Mutating a Minibinder Against an HPt Domain

The target is an HPt domain-containing protein from Rhodobacterales.

Target sequence: MSGLQLSSSALIRLRAGFLRVHVERHDRMEEILAAARAGEASSDDLSEAQTILHRIAGAAGSLGLAPLGDAARETELVFIAVLEDGQGEVQECITALDWFLGLSLDYCDAA

Starting binder sequence: MRELRRRIAELQRELHPLWLRMRALRQRIRSGSAGGDAPRVREELRELYAEYSAIARVRDAVVRELRARRREAEARRR

A model of the two together, with the target as the first chain:
Amino acid sequence: MSGLQLSSSALIRLRAGFLRVHVERHDRMEEILAAARAGEASSDDLSEAQTILHRIAGAAGSLGLAPLGDAARETELVFIAVLEDGQGEVQECITALDWFLGLSLDYCDAA
Amino acid sequence: MRELRRRIAELQRELHPLWLRMRALRQRIRSGSAGGDAPRVREELRELYAEYSAIARVRDAVVRELRARRREAEARRR
Repeated sequence: MSGLQLSSSALIRLRAGFLRVHVERHDRMEEILAAARAGEASSDDLSEAQTILHRIAGAAGSLGLAPLGDAARETELVFIAVLEDGQGEVQECITALDWFLGLSLDYCDAA
Repeated sequence: MRELRRRIAELQRELHPLWLRMRALRQRIRSGSAGGDAPRVREELRELYAEYSAIARVRDAVVRELRARRREAEARRR
């Protein structure tokens, strides 16, 4: 109900904090991608990637990072379809994550 | 590092239309609009995954090199 209005300086600080964490999220998902390509990713690894994507999708748009957030949501929907709904194969998750990480790399240089 | 970033951008430009085509095919299958064509759409999707993977493998090598250069530059600043 009551809205929280973010000041310009608060928004800048939140974005900077998000981008610092983003490097670690990106690197973890690269590890998951490499494991998945090798046939070595556990279901827990894939669920971890899904959780990371969900967090990025939920936060990035409000921080002025809409392209990153939109890409994370699109990728998350592929993971949901495969992992939760049984619609498709793990290769679709691998391809989607690869696509996401290509865009995500541009946001790792912000620090 | 400017050259490596340019190379990555070029490879991503090649990957993007493949991703858009794969997205469209996935939507047709999941919405049911492929109907009796679903097996043929799945075969086309499989071919696109293979094409995407080949290009992505090349891009991954360039990304690894870029990361190595960043680590070297970071180490020199300390």

All structures and outcomes here are computed predictions, not laboratory measurements.

1. Problem: With the starting binder as the working design, what does I8->L in its first helix do? Solution: The mutation is predicted to diminish binding. I8 only grazes target L105, and the variant cannot be placed on the target with confidence. So faint a contact does not explain the loss.

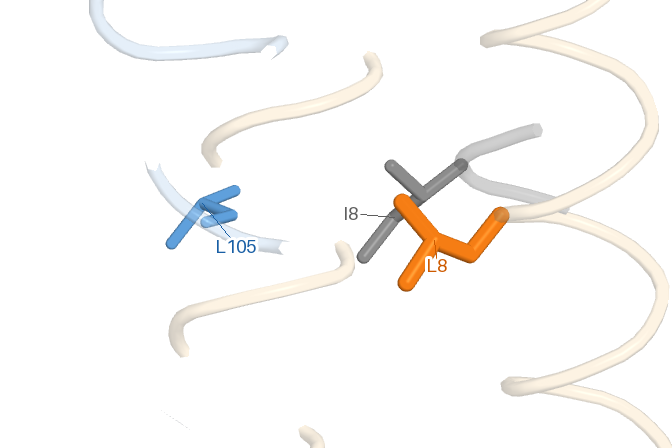
I8->L beside target L105, with the old side chain gray, the new one orange and target residues blue. These views use one predicted model apiece and draw its polar contacts as dashes; the text goes by what most predictions agree on, which may be fewer bonds.

2. Problem: What follows from V63->A in the binder's second helix? Solution: Computed binding is essentially unchanged, and the working design stays. Valine rests against target L105, while the shorter alanine makes no lasting contact, so this hydrophobic touch seems dispensable.

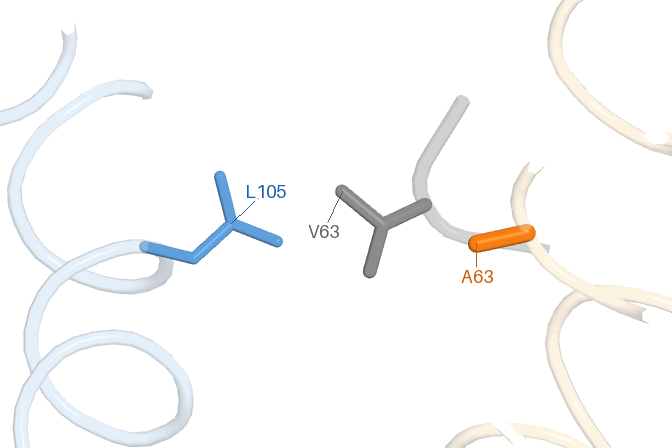
V63->A near target L105.

3. Problem: How does R23->F in the first helix fare? Solution: The variant is predicted to bind more weakly. R23 forms a salt bridge with target E74, which an uncharged ring cannot do. That may be the cause, though the variant's placement is too uncertain to tell.

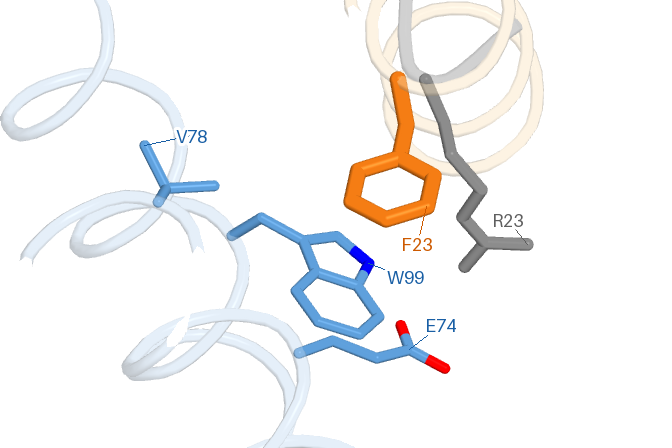
R23->F with target E74, V78 and W99.

4. Problem: What happens with R59->P in the second helix? Solution: Computed binding goes down, and no reliable arrangement emerges. R59 pairs with target D98, despite lying near the positive target R37. Proline removes that charge and tends to disrupt helices, and either could be responsible.

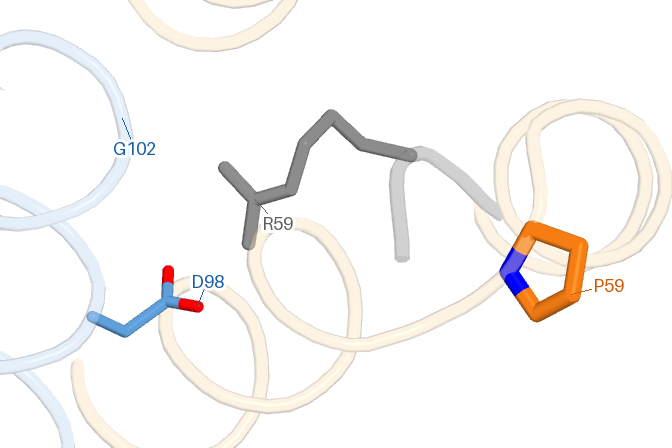
R59->P laid onto the earlier design's pose, with target D98 and G102.

5. Problem: What is the effect of Y52->M in the same helix? Solution: It is predicted to diminish binding. Y52 lies against target T95, D98 and W99 and hydrogen bonds to D98 and the W99 backbone. Methionine has neither ring nor hydroxyl, a plausible reason, although the variant's position remains in doubt.

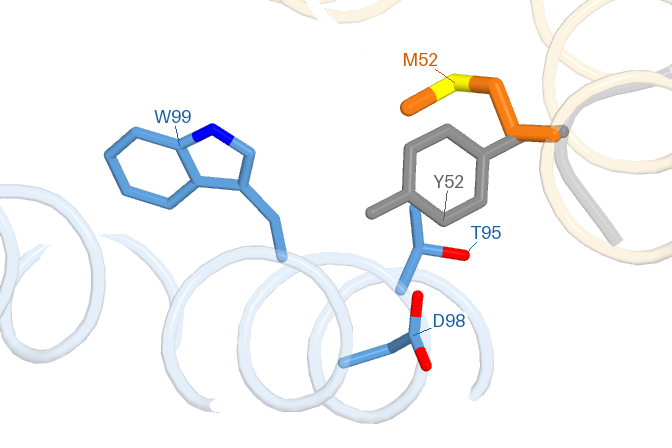
Y52->M laid onto the earlier design's pose, with target T95, D98 and W99.

6. Problem: One position along, what does S53->D do? Solution: Computed binding goes up sharply, and this becomes the working design. Serine has no lasting target contact, and aspartate merely brushes target Q91. Elsewhere, binder R26 gains a salt bridge to target E74 while binder Y49 leaves Q91. The benefit may be indirect, since the aspartate's own contact hardly accounts for it.

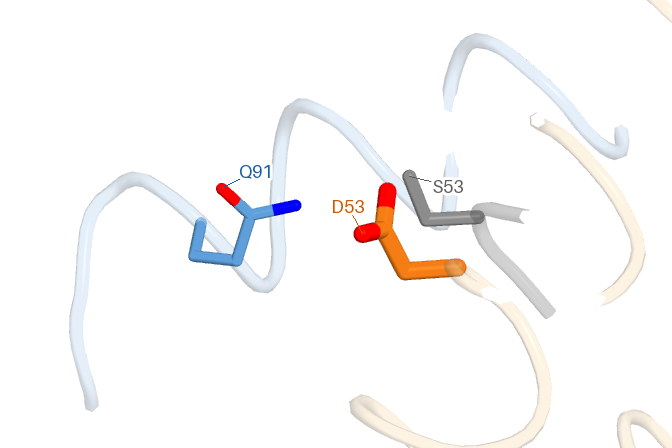
S53->D beside target Q91.

7. Problem: How does H16->D + R26->F, both in the first helix, compare? Solution: The variant is predicted to bind more tightly, and both mutations are carried forward. H16 has no stable partner, whereas D16 hydrogen bonds to target W99. Position 26 trades its contacts with target E74 and V78 for packing against target E92. The binder shifts, bringing its Q12, M22 and R30 against target G102, T95 and A81, while its W19 and Y49 lose packing on E74 and E92, respectively. This variant alone cannot divide the credit.

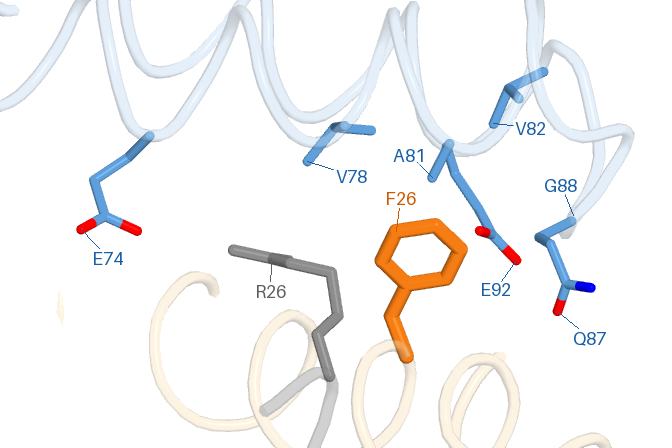
R26->F among target E74, V78, A81, V82, Q87, G88 and E92.

8. Problem: What comes of F26->D + V63->L, one mutation in each helix? Solution: Computed binding goes down. D26 puts a negative charge beside target E92, where the ring had packed, and binder R30 loses target A81. L63 sits more fully against target L105 than valine does. Charge repulsion is a likely cost, but the mutations are not separated.

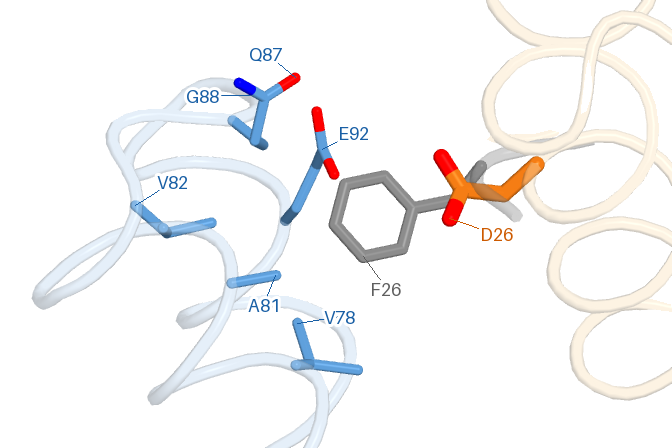
F26->D among target V78, A81, V82, Q87, G88 and E92.

9. Problem: What about F26->G + D60->L, again spanning both helices? Solution: The pair is predicted to diminish binding. Glycine keeps only a trace of the ring's contact with target E92. L60 escapes aspartate's repulsion with target D98 but forfeits a salt bridge to target R37, and just skims target E30. Binder D53 picks up R37, while binder R30 loses target A81. Either mutation could contribute.

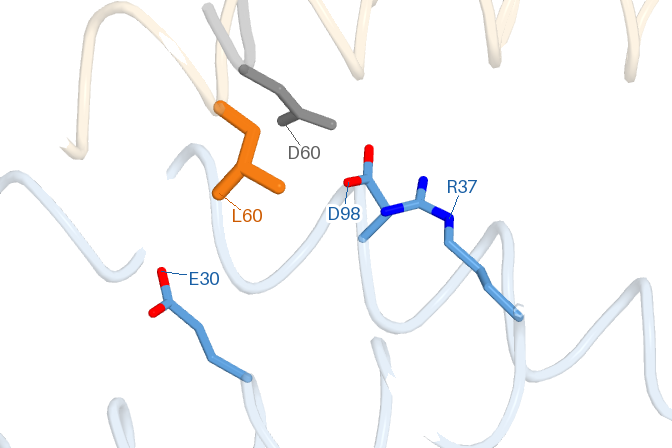
D60->L with target E30, R37 and D98.

10. Problem: How does Q12->L in the first helix affect the design? Solution: The variant is predicted to bind much more weakly. Both side chains lie against target G102, but only glutamine hydrogen bonds to the backbone of target W99. Packing alone appears to be a poor substitute for the amide.

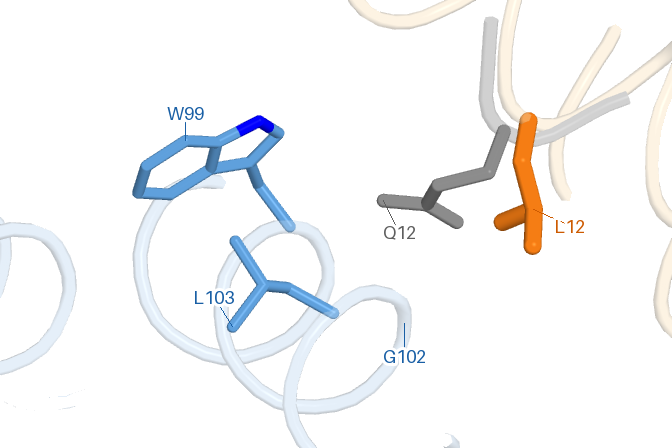
Q12->L with target W99, G102 and L103.

11. Problem: What does Y49->N do in the second helix? Solution: Computed binding falls steeply. Tyrosine covers target Q91 and T95, whereas asparagine offers a hydrogen bond to T95. Binder R42 and D53 gain salt bridges to target E92 and R37, yet these polar additions apparently cannot replace the ring's broad surface.

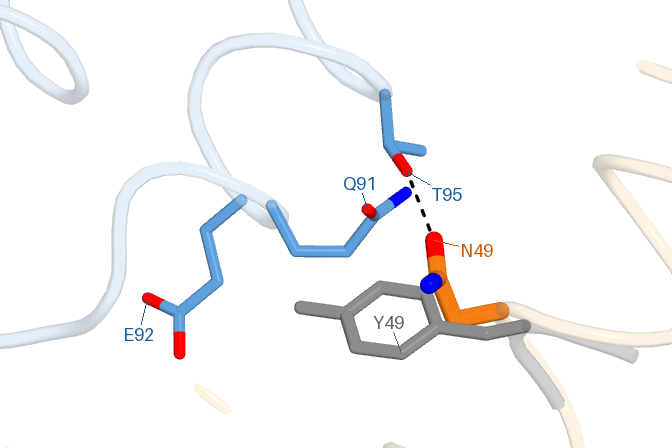
Y49->N with target Q91, E92 and T95.

12. Problem: What results from Q12->A in the first helix? Solution: It is predicted to diminish binding greatly. Alanine keeps neither the hydrogen bond to target W99 nor the packing on target G102. Leucine and alanine share the loss of that bond, which suggests it matters.

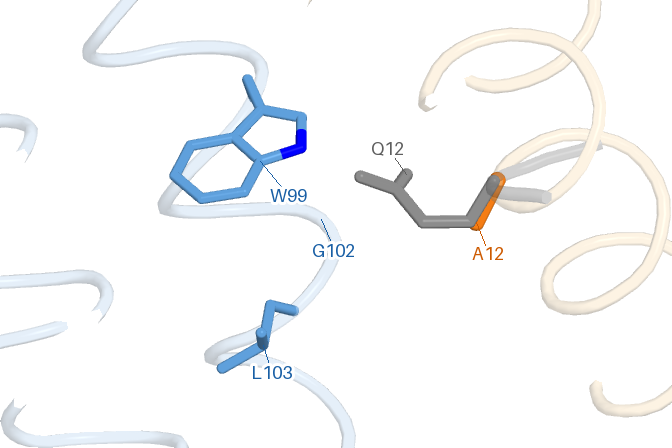
Q12->A with target W99, G102 and L103.

13. Problem: How does D16->E + W19->K, a turn apart in the first helix, fare? Solution: The variant is predicted to bind more weakly. E16 touches target W99 without aspartate's hydrogen bond. K19 also touches W99 and pairs with target E74, but gives up tryptophan's packing on target T95 and A96. The new salt bridge does not seem to repay the combined losses.

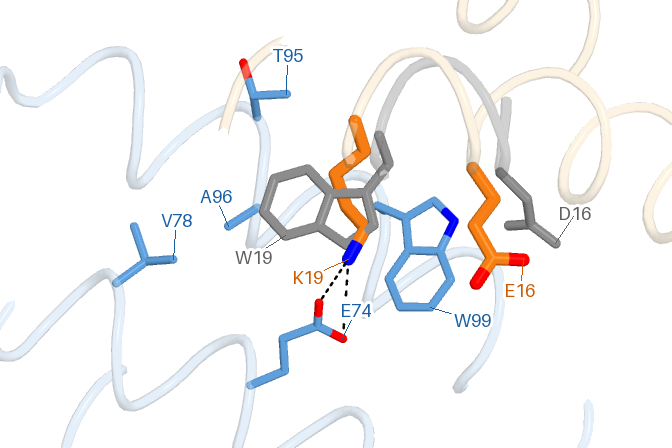
D16->E + W19->K with target E74, V78, T95, A96 and W99.

14. Problem: What happens when F26->R restores the binder's original residue? Solution: Computed binding goes down by a wide margin. Arginine still lies against target E92 and even adds a salt bridge to it, but binder R30 loses target A81. This isolates a preference for phenylalanine in the working design, perhaps because its ring better suits the nearby nonpolar target residues V78, A81 and V82.

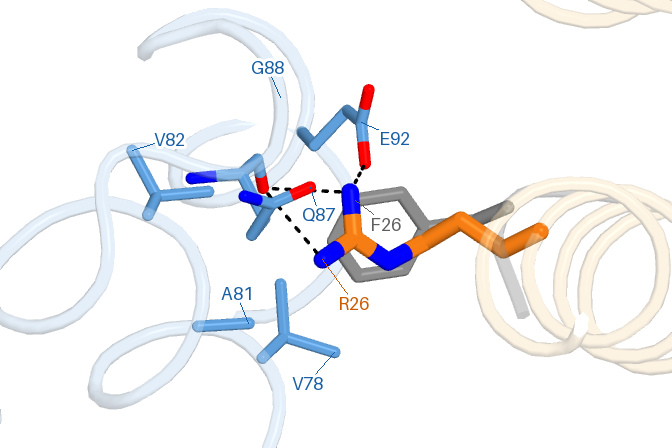
F26->R among target V78, A81, V82, Q87, G88 and E92.

15. Problem: What does the charge reversal R23->E do in the first helix? Solution: It is predicted to diminish binding severely. The salt bridge to target E74 gives way to two neighboring negative charges. Together with the phenylalanine variant, this points to a need for positive charge here.

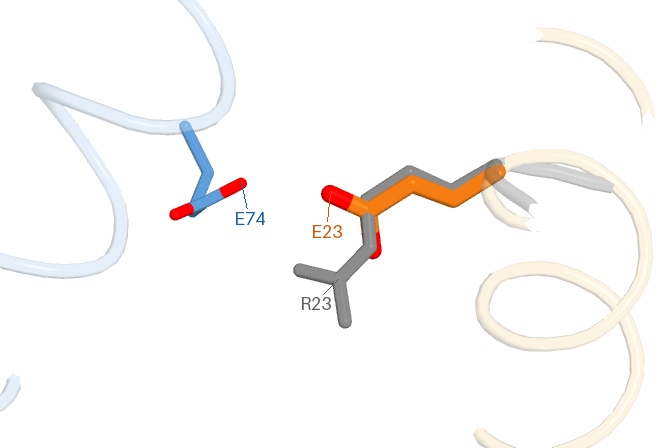
R23->E facing target E74.

16. Problem: What is the effect of R30->A, farther along that helix? Solution: Computed binding holds about level, and the working design keeps R30. Arginine touches target A81 and Q87, alanine only Q87. Binder F26 gains target V82 and Q87, and binder Y49 hydrogen bonds to target E92, while the binder's W19 and D60 lose target T95 and R37. These changes may cancel. The long side chain looks optional, so its lost A81 contact is unlikely to explain the earlier declines alone.

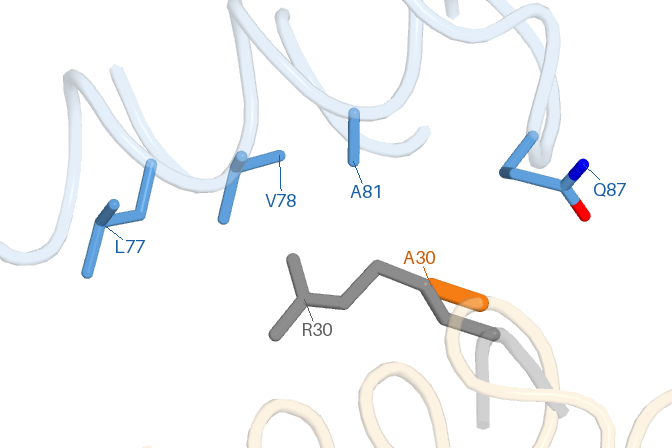
R30->A with target L77, V78, A81 and Q87.

17. Problem: How does I8->L + R30->N, at opposite ends of the first helix, compare? Solution: The variant is predicted to bind far more weakly. L8 loses isoleucine's faint contact with target L105, N30 keeps target Q87 but not A81, and binder Q12 gains a hydrogen bond to the target G102 backbone. These small changes do not explain the drop. I8->L was unfavorable earlier, but asparagine, a poor helix former, may contribute too.

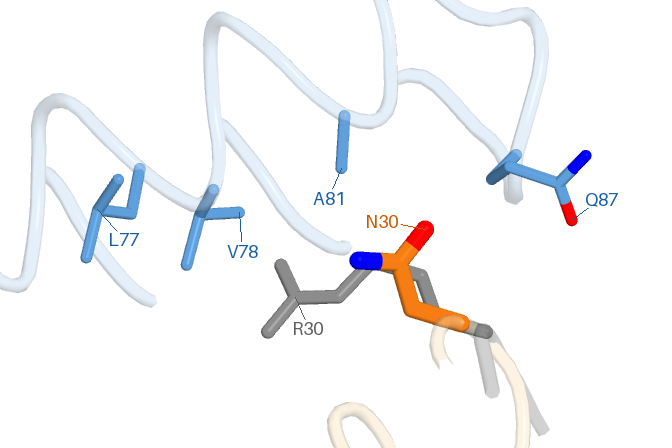
R30->N with target L77, V78, A81 and Q87.

18. Problem: What follows from Q12->G + F26->R in the first helix? Solution: Computed binding goes down. G12 loses target W99 and G102, and R26 only skims target E74, V78 and E92. Binder D16 loses its hydrogen bond and binder R30 leaves target A81, while the binder's W19, Y49 and D53 gain target E74, E92 and R37. The decline is milder than with F26->R alone, which the contacts do not clearly explain.

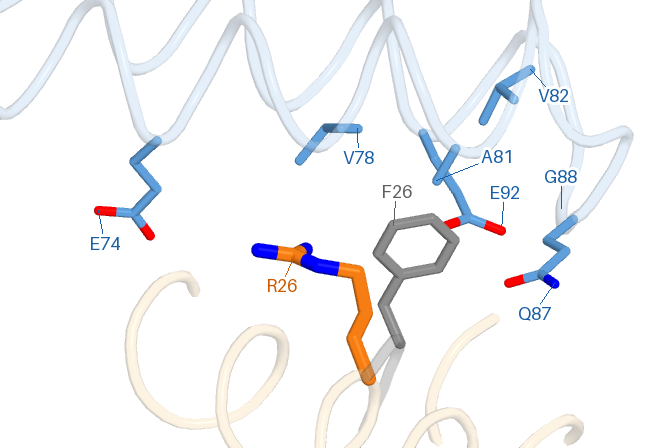
F26->R with target E74, V78, A81, V82, Q87, G88 and E92.

19. Problem: What does M22->F do in the first helix? Solution: The mutation is predicted to boost binding and joins the working design. Methionine touches target T95, whereas phenylalanine spans target V78, E92 and T95. Binder F26 gains target V82, and binder R42 meets target E89 and pairs with E92, although binder W19 loses T95. The broader ring probably fills the space between the target's helices better.

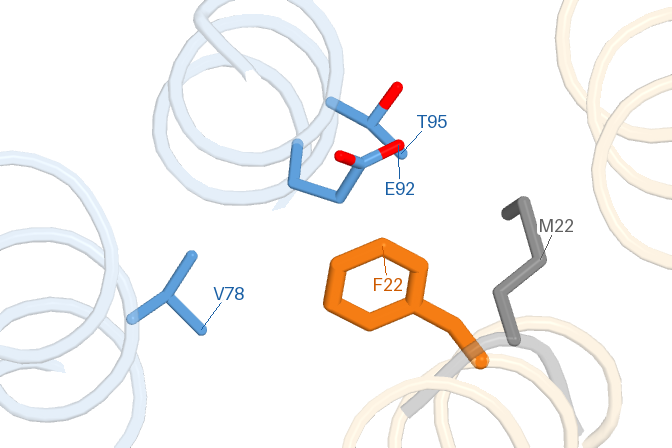
M22->F with target V78, E92 and T95.

The best design overall carries H16->D + M22->F + R26->F + S53->D. It is predicted to bind much more tightly than the starting binder, and its interface is modelled with confidence.

Final binder sequence: MRELRRRIAELQRELDPLWLRFRALFQRIRSGSAGGDAPRVREELRELYAEYDAIARVRDAVVRELRARRREAEARRR

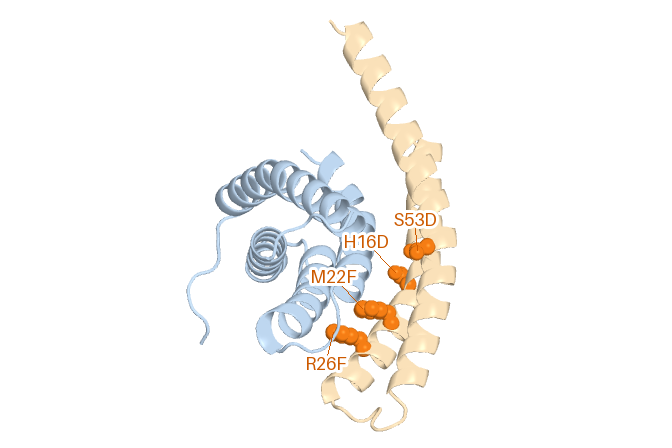
The final complex, with the target pale blue, the binder pale orange and side chains that differ from the start as orange spheres.

The predictions favor an aromatic center on the binder. F22 and F26 cover target V78 and E92, with F26 extending to A81, V82 and Q87. Y49 covers target Q91 and T95, and Y52 combines packing with hydrogen bonds at target D98 and W99. W19 rests on target A96 and W99, though it is never mutated alone.

Around this center, the predictions favor an amide at binder position 12 for the target W99 backbone, and arginines at 23 and 59 for target E74 and D98. Binder R5, R42, R67 and R70 also pair with target acids, but are untested. Aspartate is favored at binder position 53 for unclear reasons, while D16 arrives with F26 and has no separate proof of value. Binder positions 30 and 63 each tolerate alanine.

The predictions argue against acids facing target E74 or, less certainly, E92, against proline at binder position 59 or leucine at 8, and against trading an aromatic ring for a polar side chain, even one that gains a salt bridge or hydrogen bond.